# Side-chain substitutions in a minibinder against a Lachnospiraceae Hpt domain

The site on this Lachnospiraceae Hpt domain posed a problem of mixed chemistry. Its largely helical surface set hydrophobic side chains among polar and charged ones, so a binder had to cover the former without leaving the latter short of partners. The starting design was an 83-residue helical minibinder. All structures and effects were computed, with outcomes drawn from comparisons of predicted interfaces, and none was measured.

Target sequence: MRKFLLKFLDDKSYADLERTLSEGDYKEAFRAAHTLKGVCQNLSLISIYQVSSQLTEELRNEDTAVPGNPNISDYMSKVTAEYHKTIEAIQELE

Starting binder sequence: SEFEEAVAGMSEEERRKYFRLLRLSLEPFLSLARAKAAEGRYPELVRRMRRLVERLRRAIERGDLAEALRLNEEIARIYFEMQ

This is the structural model for those sequences.
């Protein structure tokens, strides 16, 4: 159990997701979001799993994975918030 | 059990980290249960999830980390079954 939490700290999918969205690379953003979702599922980190799953579905389809889609912004904002809550809980940063 | 072995020897710092993460799961579990109940889907799993979440909350309150981790894993399985 403890080693799983340290694996989350070492996982790079959140950083990849942030970078690829800022670059407008929605295919790579989808892959990063999907990887983050899978890591969270494996570690039973349900709060971040829930929001990363929403973002993954919005990035899956070319019709929605486009610049200016407010759902991508909204879901990514939630992913960022839950990611930092999760990191803070693991690291006890308050 | 594997949970009792996993928590054996944990420092109080490690215990606090796990309890913080477990508390983060409570709202998502209840949110899914409400959504599925509103859809009229999985009524038996919804009842089981709600019951287990209440037990999880109580295990967290009394500091029973092994039981809380066990419950969280079982609830997570129900959660993913309803996806």
């Amino acid at each position: 159990m403890r080693k799983f939490l340290l694996k989350f700290l070492d996982d790079k999918s959140y950083a990849d997701l942030e970078r690829t969205l800022s670059e407008g690379d929605y295919k790579e953003a989808f892959r990063a979001a999907h990887t983050l979702k899978g890591v969270c599922q494996n570690l039973s980190l349900i709060s971040i799993y829930q929001v990363s799953s929403q973002l993954t579905e919005e990035l899956r389809n070319e019709d929605t994975a486009v610049p200016g889609n407010p759902n991508i912004s909204d879901y990514m904002s939630k992913v960022t918030a839950e990611y930092h809550k999760t990191i803070e809980a693991i690291q006890e940063l308050e | 059990s594997e949970f009792e072995e996993a928590v054996a020897g944990m420092s109080e710092e490690e215990r606090r980290k796990y309890f913080r993460l477990l508390r983060l799961s409570l709202e998502p579990f209840l949110s899914l249960a409400r959504a599925k109940a509103a859809e009229g889907r999985y009524p038996e799993l919804v009842r089981r999830m709600r019951r287990l979440v209440e037990r999880l909350r109580r295990a967290i309150e009394r500091g029973d980390l092994a039981e809380a981790l066990r419950l969280n894993e079982e609830i997570a399985r129900i959660y993913f079954e309803m996806q």

Each design was built on, and compared with, the parent sequence, meaning the best binder up to that point. All mutations were in the binder.

## 1. p.Leu21Tyr/p.Ala76Gly

Predicted binding after p.Leu21Tyr/p.Ala76Gly deteriorated. Leu21 in helix 2 had rested against target Leu5, Leu45, Thr86, Ala89 and Ile90, while Ala76 in helix 4 had grazed target Ser44 and Ile46. The variant could not be placed reliably. Tyrosine may have crowded the hydrophobic patch, or glycine may have loosened helix 4.

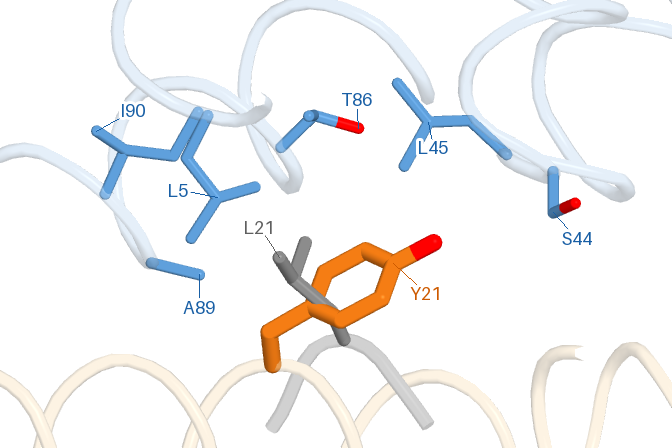
The p.Leu21Tyr site near target Leu5, Leu45, Ala89 and Ile90, with the old side chain gray, the new one orange and target residues blue. Here and below, any dashes link polar atoms that lie close in one sampled model; the text follows the consensus of the predictions, so the two can differ.

## 2. p.Pro28Ala

With p.Pro28Ala, predicted affinity increased greatly, and this design became the parent sequence. Pro28 in helix 2 had touched target Ile46 and Ser47; alanine kept only Ser47. However, binder Leu32 now reached target Ile46 and Gln50, and binder Asn72 hydrogen-bonded to the backbone of target Ser44. Proline lacks the amide hydrogen that helices use, so its removal plausibly let the helix seat better.

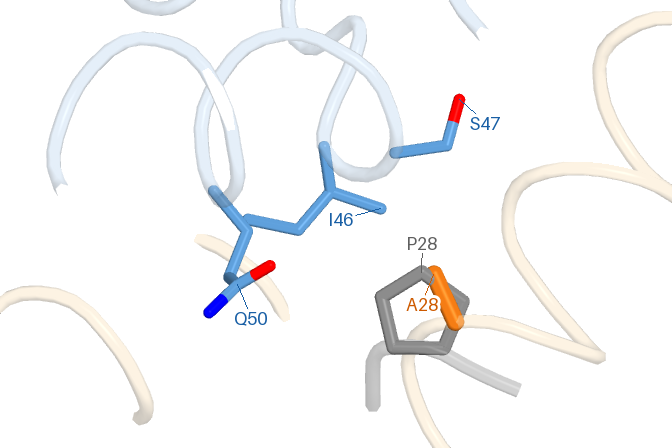
The p.Pro28Ala site with target Ile46, Ser47 and Gln50.

## 3. p.Lys17Ile/p.Arg20Phe

Per the model, p.Lys17Ile/p.Arg20Phe probably lowered affinity. In helix 2, Lys17 and Arg20 had hydrogen-bonded to the backbone of target Ile90 and Ala89, respectively, and Arg20 had formed a salt bridge with target Glu92. The replacements offered only nonpolar contact, and binder Leu21 lost target Ala89 and Ile90. Hydrophobic bulk seemed ill suited to this polar edge.

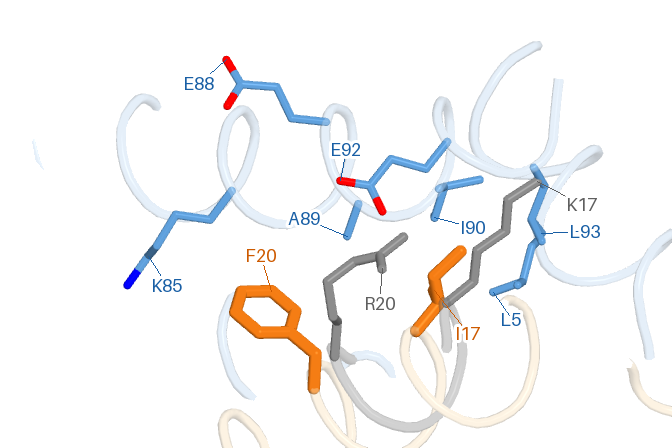
The p.Lys17Ile/p.Arg20Phe sites with target Lys85, Ala89, Glu92 and Leu93.

## 4. p.Ala6Ile/p.Lys17Tyr

Modelled affinity after p.Ala6Ile/p.Lys17Tyr was sharply reduced. Ala6 in helix 1 had lain against target Met1, and Lys17 against target Ile90. Either bulkier replacement could have obstructed docking, but no dependable arrangement emerged to show which.

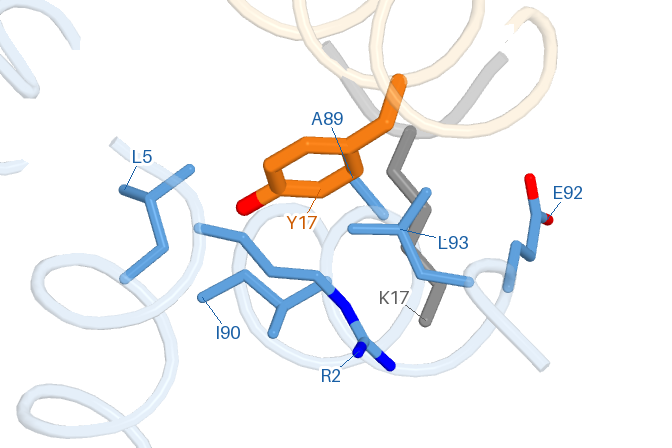
The p.Lys17Tyr site with target Ala89, Ile90, Glu92 and Leu93.

## 5. p.Ser25Asn/p.Leu32Glu

After p.Ser25Asn/p.Leu32Glu, the binder was predicted to hold the target far more tightly, and both helix 2 mutations were carried forward. Where serine had made marginal contact, Asn25 hydrogen-bonded to the backbone of target Ser44 and Ile46. Glu32 gave up leucine's packing against target Ile46 and Gln50, while the backbone of binder Ala28 gained a hydrogen bond to Gln50. An amide suits exposed backbone, although neither mutation was tested alone.

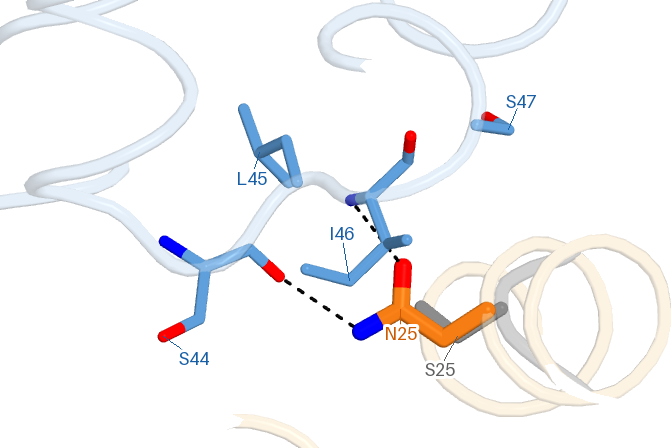
The p.Ser25Asn site with target Ser44, Leu45, Ile46 and Ser47.

## 6. p.Arg16Lys/p.Asn25His

The effect of p.Arg16Lys/p.Asn25His on predicted target engagement was a large reduction. His25 preserved asparagine's backbone hydrogen bonds and added contact with target Leu45. Lys16 in helix 2, however, lost arginine's salt bridge to target Glu92. The shorter reach of lysine offered one explanation, though a poorer histidine fit could not be excluded.

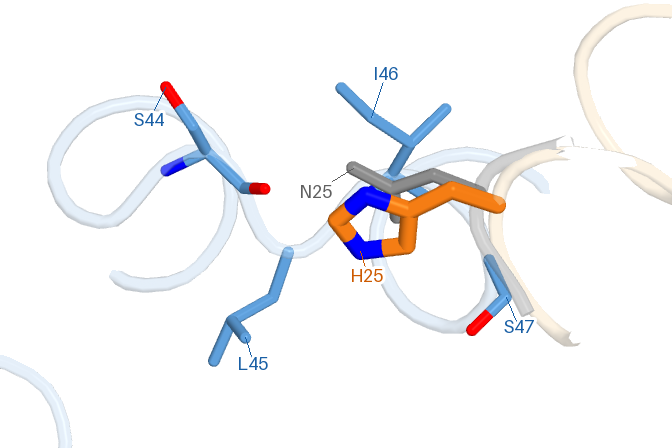
The p.Asn25His site with target Ser44, Leu45 and Ile46.

## 7. p.Lys17Arg/p.Asn25Arg

Computed binding after p.Lys17Arg/p.Asn25Arg deteriorated severely, and the docking became uncertain. Lys17 had engaged target Ile90 and Glu92, and Asn25 the backbone around target Ser44. Arginine can donate hydrogen bonds, but it may have been too large at either position.

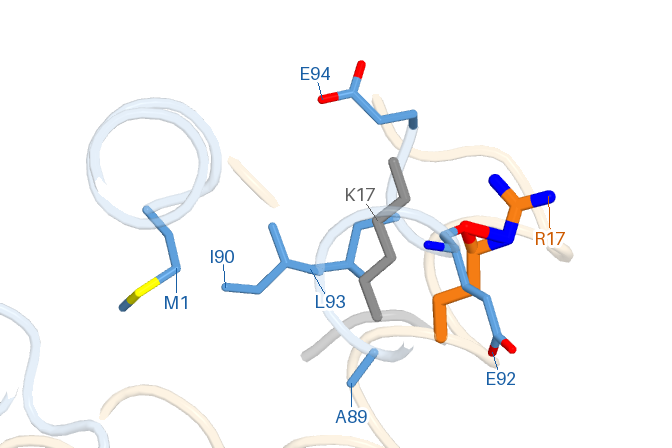
The p.Lys17Arg site with target Ile90, Glu92 and Leu93.

## 8. p.Glu14Gln

For p.Glu14Gln, predicted affinity decreased steeply. Glu14 in helix 2 had only brushed target Met1 and Arg2, and glutamine still brushed Arg2. Elsewhere, binder Arg16 lost its salt bridge to target Glu92. Removing a negative charge near Arg2 may have mattered, but such faint contacts did not explain the size of the effect.

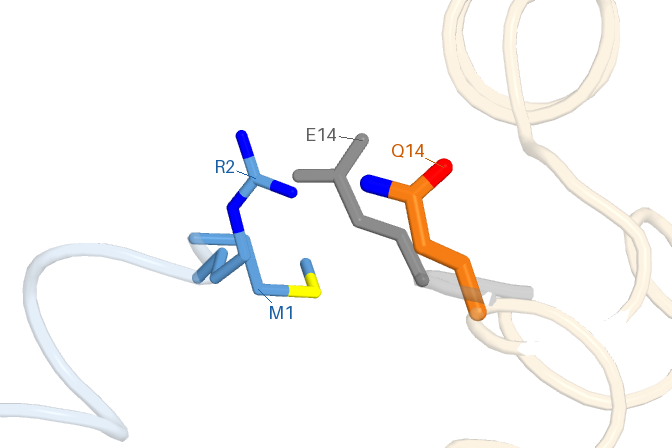
The p.Glu14Gln site with target Met1 and Arg2.

## 9. p.Asn25Trp/p.Phe80Ser

In the model, p.Asn25Trp/p.Phe80Ser probably lowered affinity substantially, and no credible complex was obtained. The mutations replaced a compact backbone-binding amide with a large ring and removed the helix 4 phenyl group that had covered target Gln41, Ile46 and Tyr49. Either change could have been responsible.

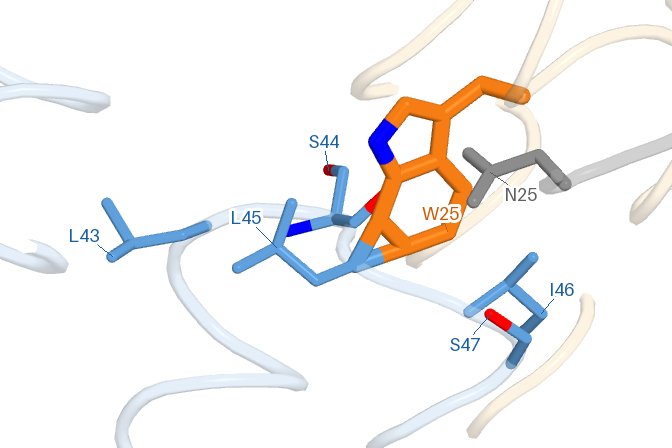
The p.Asn25Trp site with target Ser44, Leu45 and Ile46.

## 10. p.Tyr79Asp

Expected affinity after p.Tyr79Asp was greatly reduced. Tyr79 in helix 4 had packed against target Ile46 and Tyr49, whereas aspartate touched and hydrogen-bonded to target Gln50. That polar contact apparently could not replace an aromatic cover over hydrophobic surface.

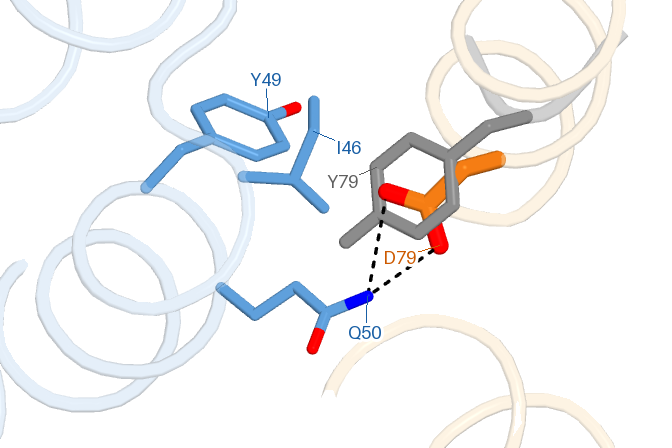
The p.Tyr79Asp site with target Ile46, Tyr49 and Gln50.

## 11. p.Phe29Leu

After p.Phe29Leu, the binder was predicted to hold the target more loosely. Both residues contacted target Ile46 from helix 2, but with leucine, binder Phe80 lost Ile46 and binder Ala28 lost its hydrogen bond to target Gln50. The ring may have supported neighbouring contacts that the smaller side chain could not.

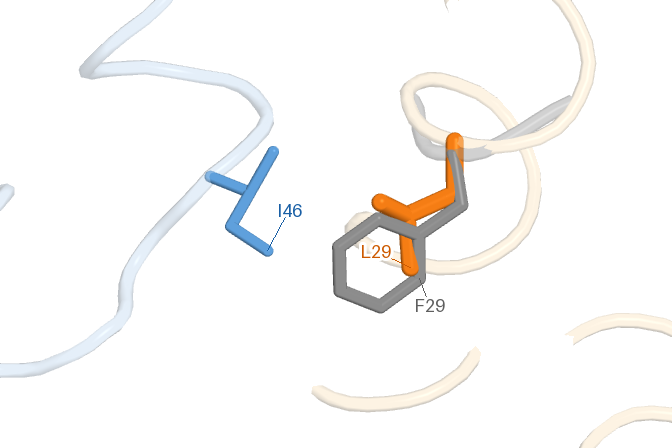
The p.Phe29Leu site with target Ile46.

## 12. p.Lys17Gly

The effect of p.Lys17Gly on predicted engagement was a large improvement, making this design the parent sequence. Glycine gave up lysine's hydrogen bond and packing, merely skirting target Ala89, Glu92 and Leu93. Meanwhile, binder Glu14 formed a salt bridge with target Arg2, and binder Tyr18 gained a hydrogen bond to its backbone. Removing the side chain probably let the helix settle better, consistent with the poorer designs containing isoleucine, tyrosine or arginine here.

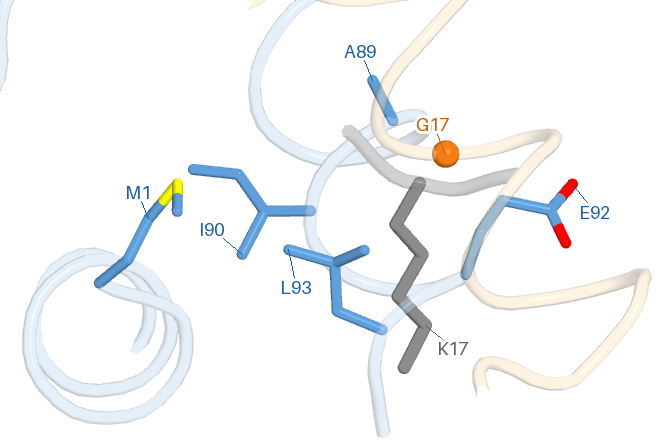
The p.Lys17Gly site with target Ala89, Ile90, Glu92 and Leu93.

## 13. p.Leu21Ala

Predicted binding after p.Leu21Ala deteriorated markedly. Leucine had packed against target Ala89 and Ile90, while alanine scarcely reached Ala89. Binder Tyr18 also lost target Leu93, and binder Arg20 lost its salt bridge to target Glu88. A methyl group probably left the hydrophobic patch underfilled.

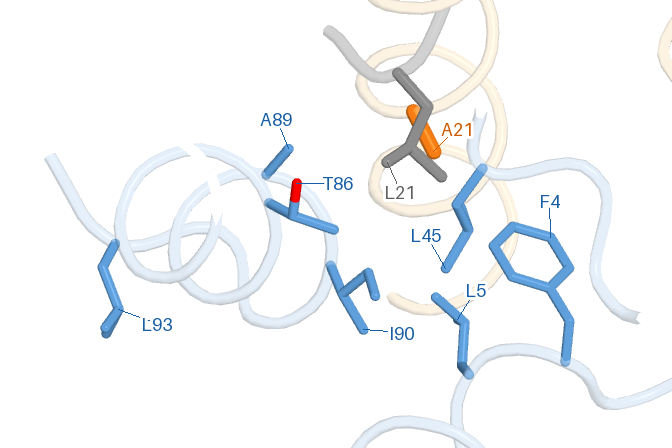
The p.Leu21Ala site with target Leu5, Leu45, Ala89 and Ile90.

## 14. p.Glu13Arg/p.Arg20Lys

With p.Glu13Arg/p.Arg20Lys, predicted affinity roughly matched that of the parent sequence, which was retained. Unlike the loosely engaged glutamate, Arg13 in helix 2 formed a salt bridge with target Glu92 and hydrogen bonds to the nearby backbone. Lys20 kept arginine's bridge to Glu92 but lost that to target Glu88. Gain and loss may have cancelled.

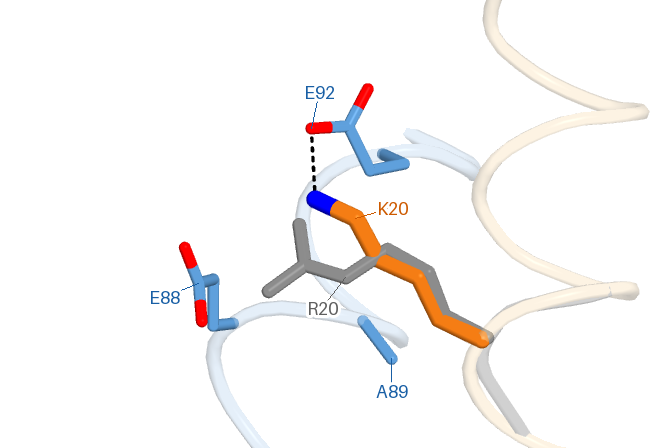
The p.Arg20Lys site with target Glu88, Ala89 and Glu92.

## 15. p.Glu13Phe/p.Leu21Ile

Per the model, p.Glu13Phe/p.Leu21Ile probably did not alter affinity, and it was not adopted. Phe13, like glutamate, hardly met target Glu92. Ile21 exchanged firm packing for light contact across target Leu5, Leu45, Ala89, Ile90 and Leu93. An aliphatic side chain of leucine's size appeared sufficient.

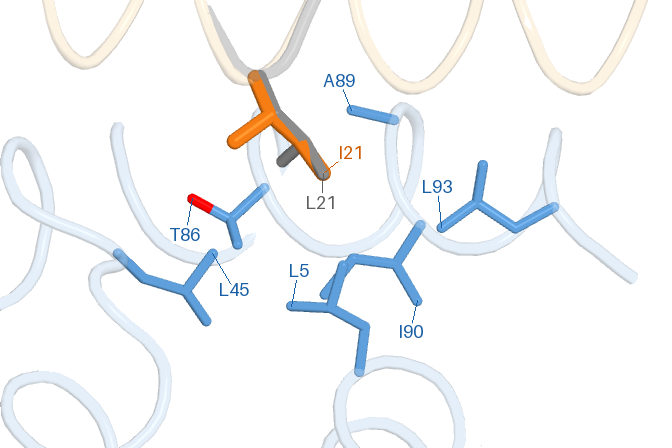
The p.Leu21Ile site with target Leu5, Leu45, Ala89, Ile90 and Leu93.

## 16. p.Glu13Gly

Modelled affinity after p.Glu13Gly was essentially unchanged, and the parent sequence stood. Both residues made only glancing contact with target Glu92, although binder Leu69 lost target Met1. Together with the arginine and phenylalanine variants, this suggested a permissive position.

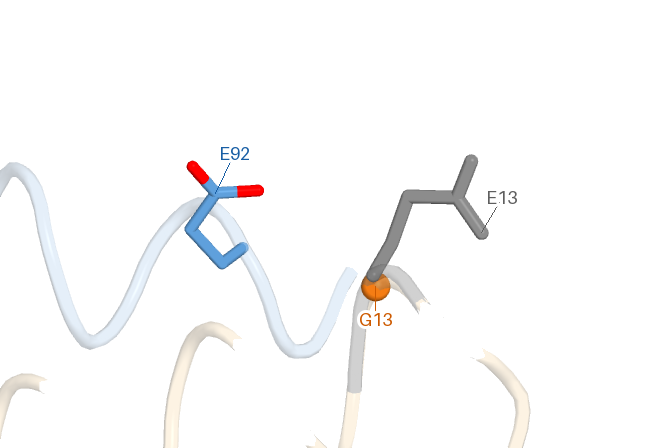
The p.Glu13Gly site with target Glu92.

## 17. p.Ser31Gln/p.Leu69Glu

After p.Ser31Gln/p.Leu69Glu, the binder was predicted to hold the target about as tightly as the parent sequence, which was kept. Position 31 in helix 2 stayed at the fringe of target Gln50, and position 69 in helix 4 still contacted target Met1. Binder Phe3 gained Met1, while binder Tyr18 lost its contacts with target Arg2 and Leu5. Both mutated sites seemed peripheral enough to accept polar residues.

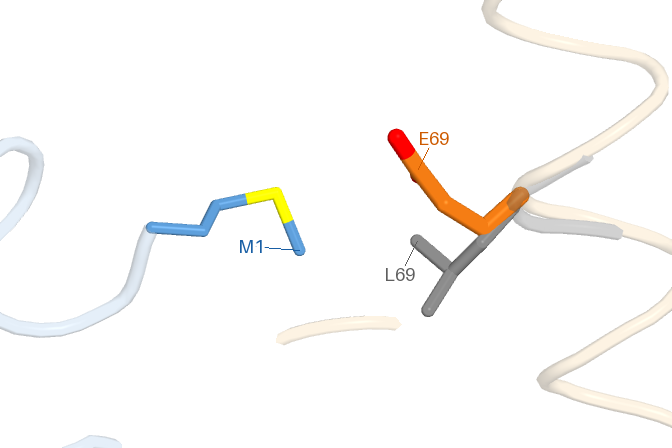
The p.Leu69Glu site with target Met1.

## The best design and the preferences of the target

Design 12 was best overall, carrying p.Lys17Gly/p.Ser25Asn/p.Pro28Ala/p.Leu32Glu. Its interface was confidently modelled, and its predicted binding far exceeded that of the starting design.

Final binder sequence: SEFEEAVAGMSEEERRGYFRLLRLNLEAFLSEARAKAAEGRYPELVRRMRRLVERLRRAIERGDLAEALRLNEEIARIYFEMQ

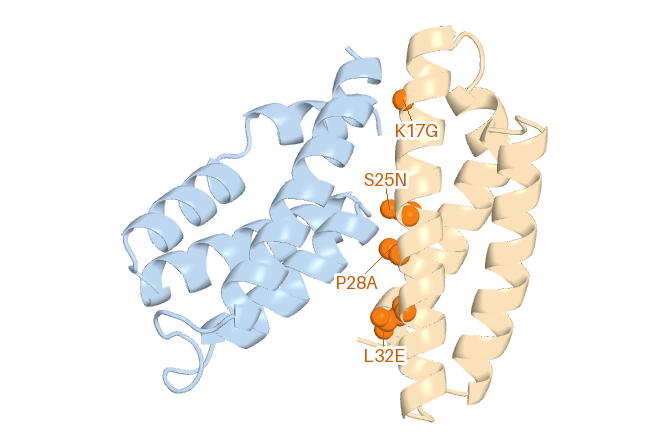
The whole final complex, with the target pale blue, the binder pale orange and side chains that differ from the start as orange spheres.

The predictions favored an interface carried by binder helices 2 and 4. Around target Ile46 and Tyr49, they favored aromatic residues at binder positions 29 and 79, accompanied by Phe80. Target Ala89 and Ile90 were best met by leucine or isoleucine at binder position 21, with Tyr18 covering target Met1, Leu5 and Leu93. Asn25 suited the backbone of target Ser44 and Ile46, although its benefit was seen only together with Glu32.

At the edges, the predictions favored complementary charge, with binder Glu14 facing target Arg2, and binder Arg16 and Arg20 facing target Glu92 and Glu88. They also favored minimal side chains in helix 2, namely glycine at 17 and alanine at 28, while binder positions 13, 31 and 69 appeared tolerant. They disfavored proline at 28, alanine at 21, loss of the negative charge at 14 and loss of the rings at 29 or 79. Bulky residues at 17 and 25 also appeared best avoided, though those replacements were tested only alongside other mutations.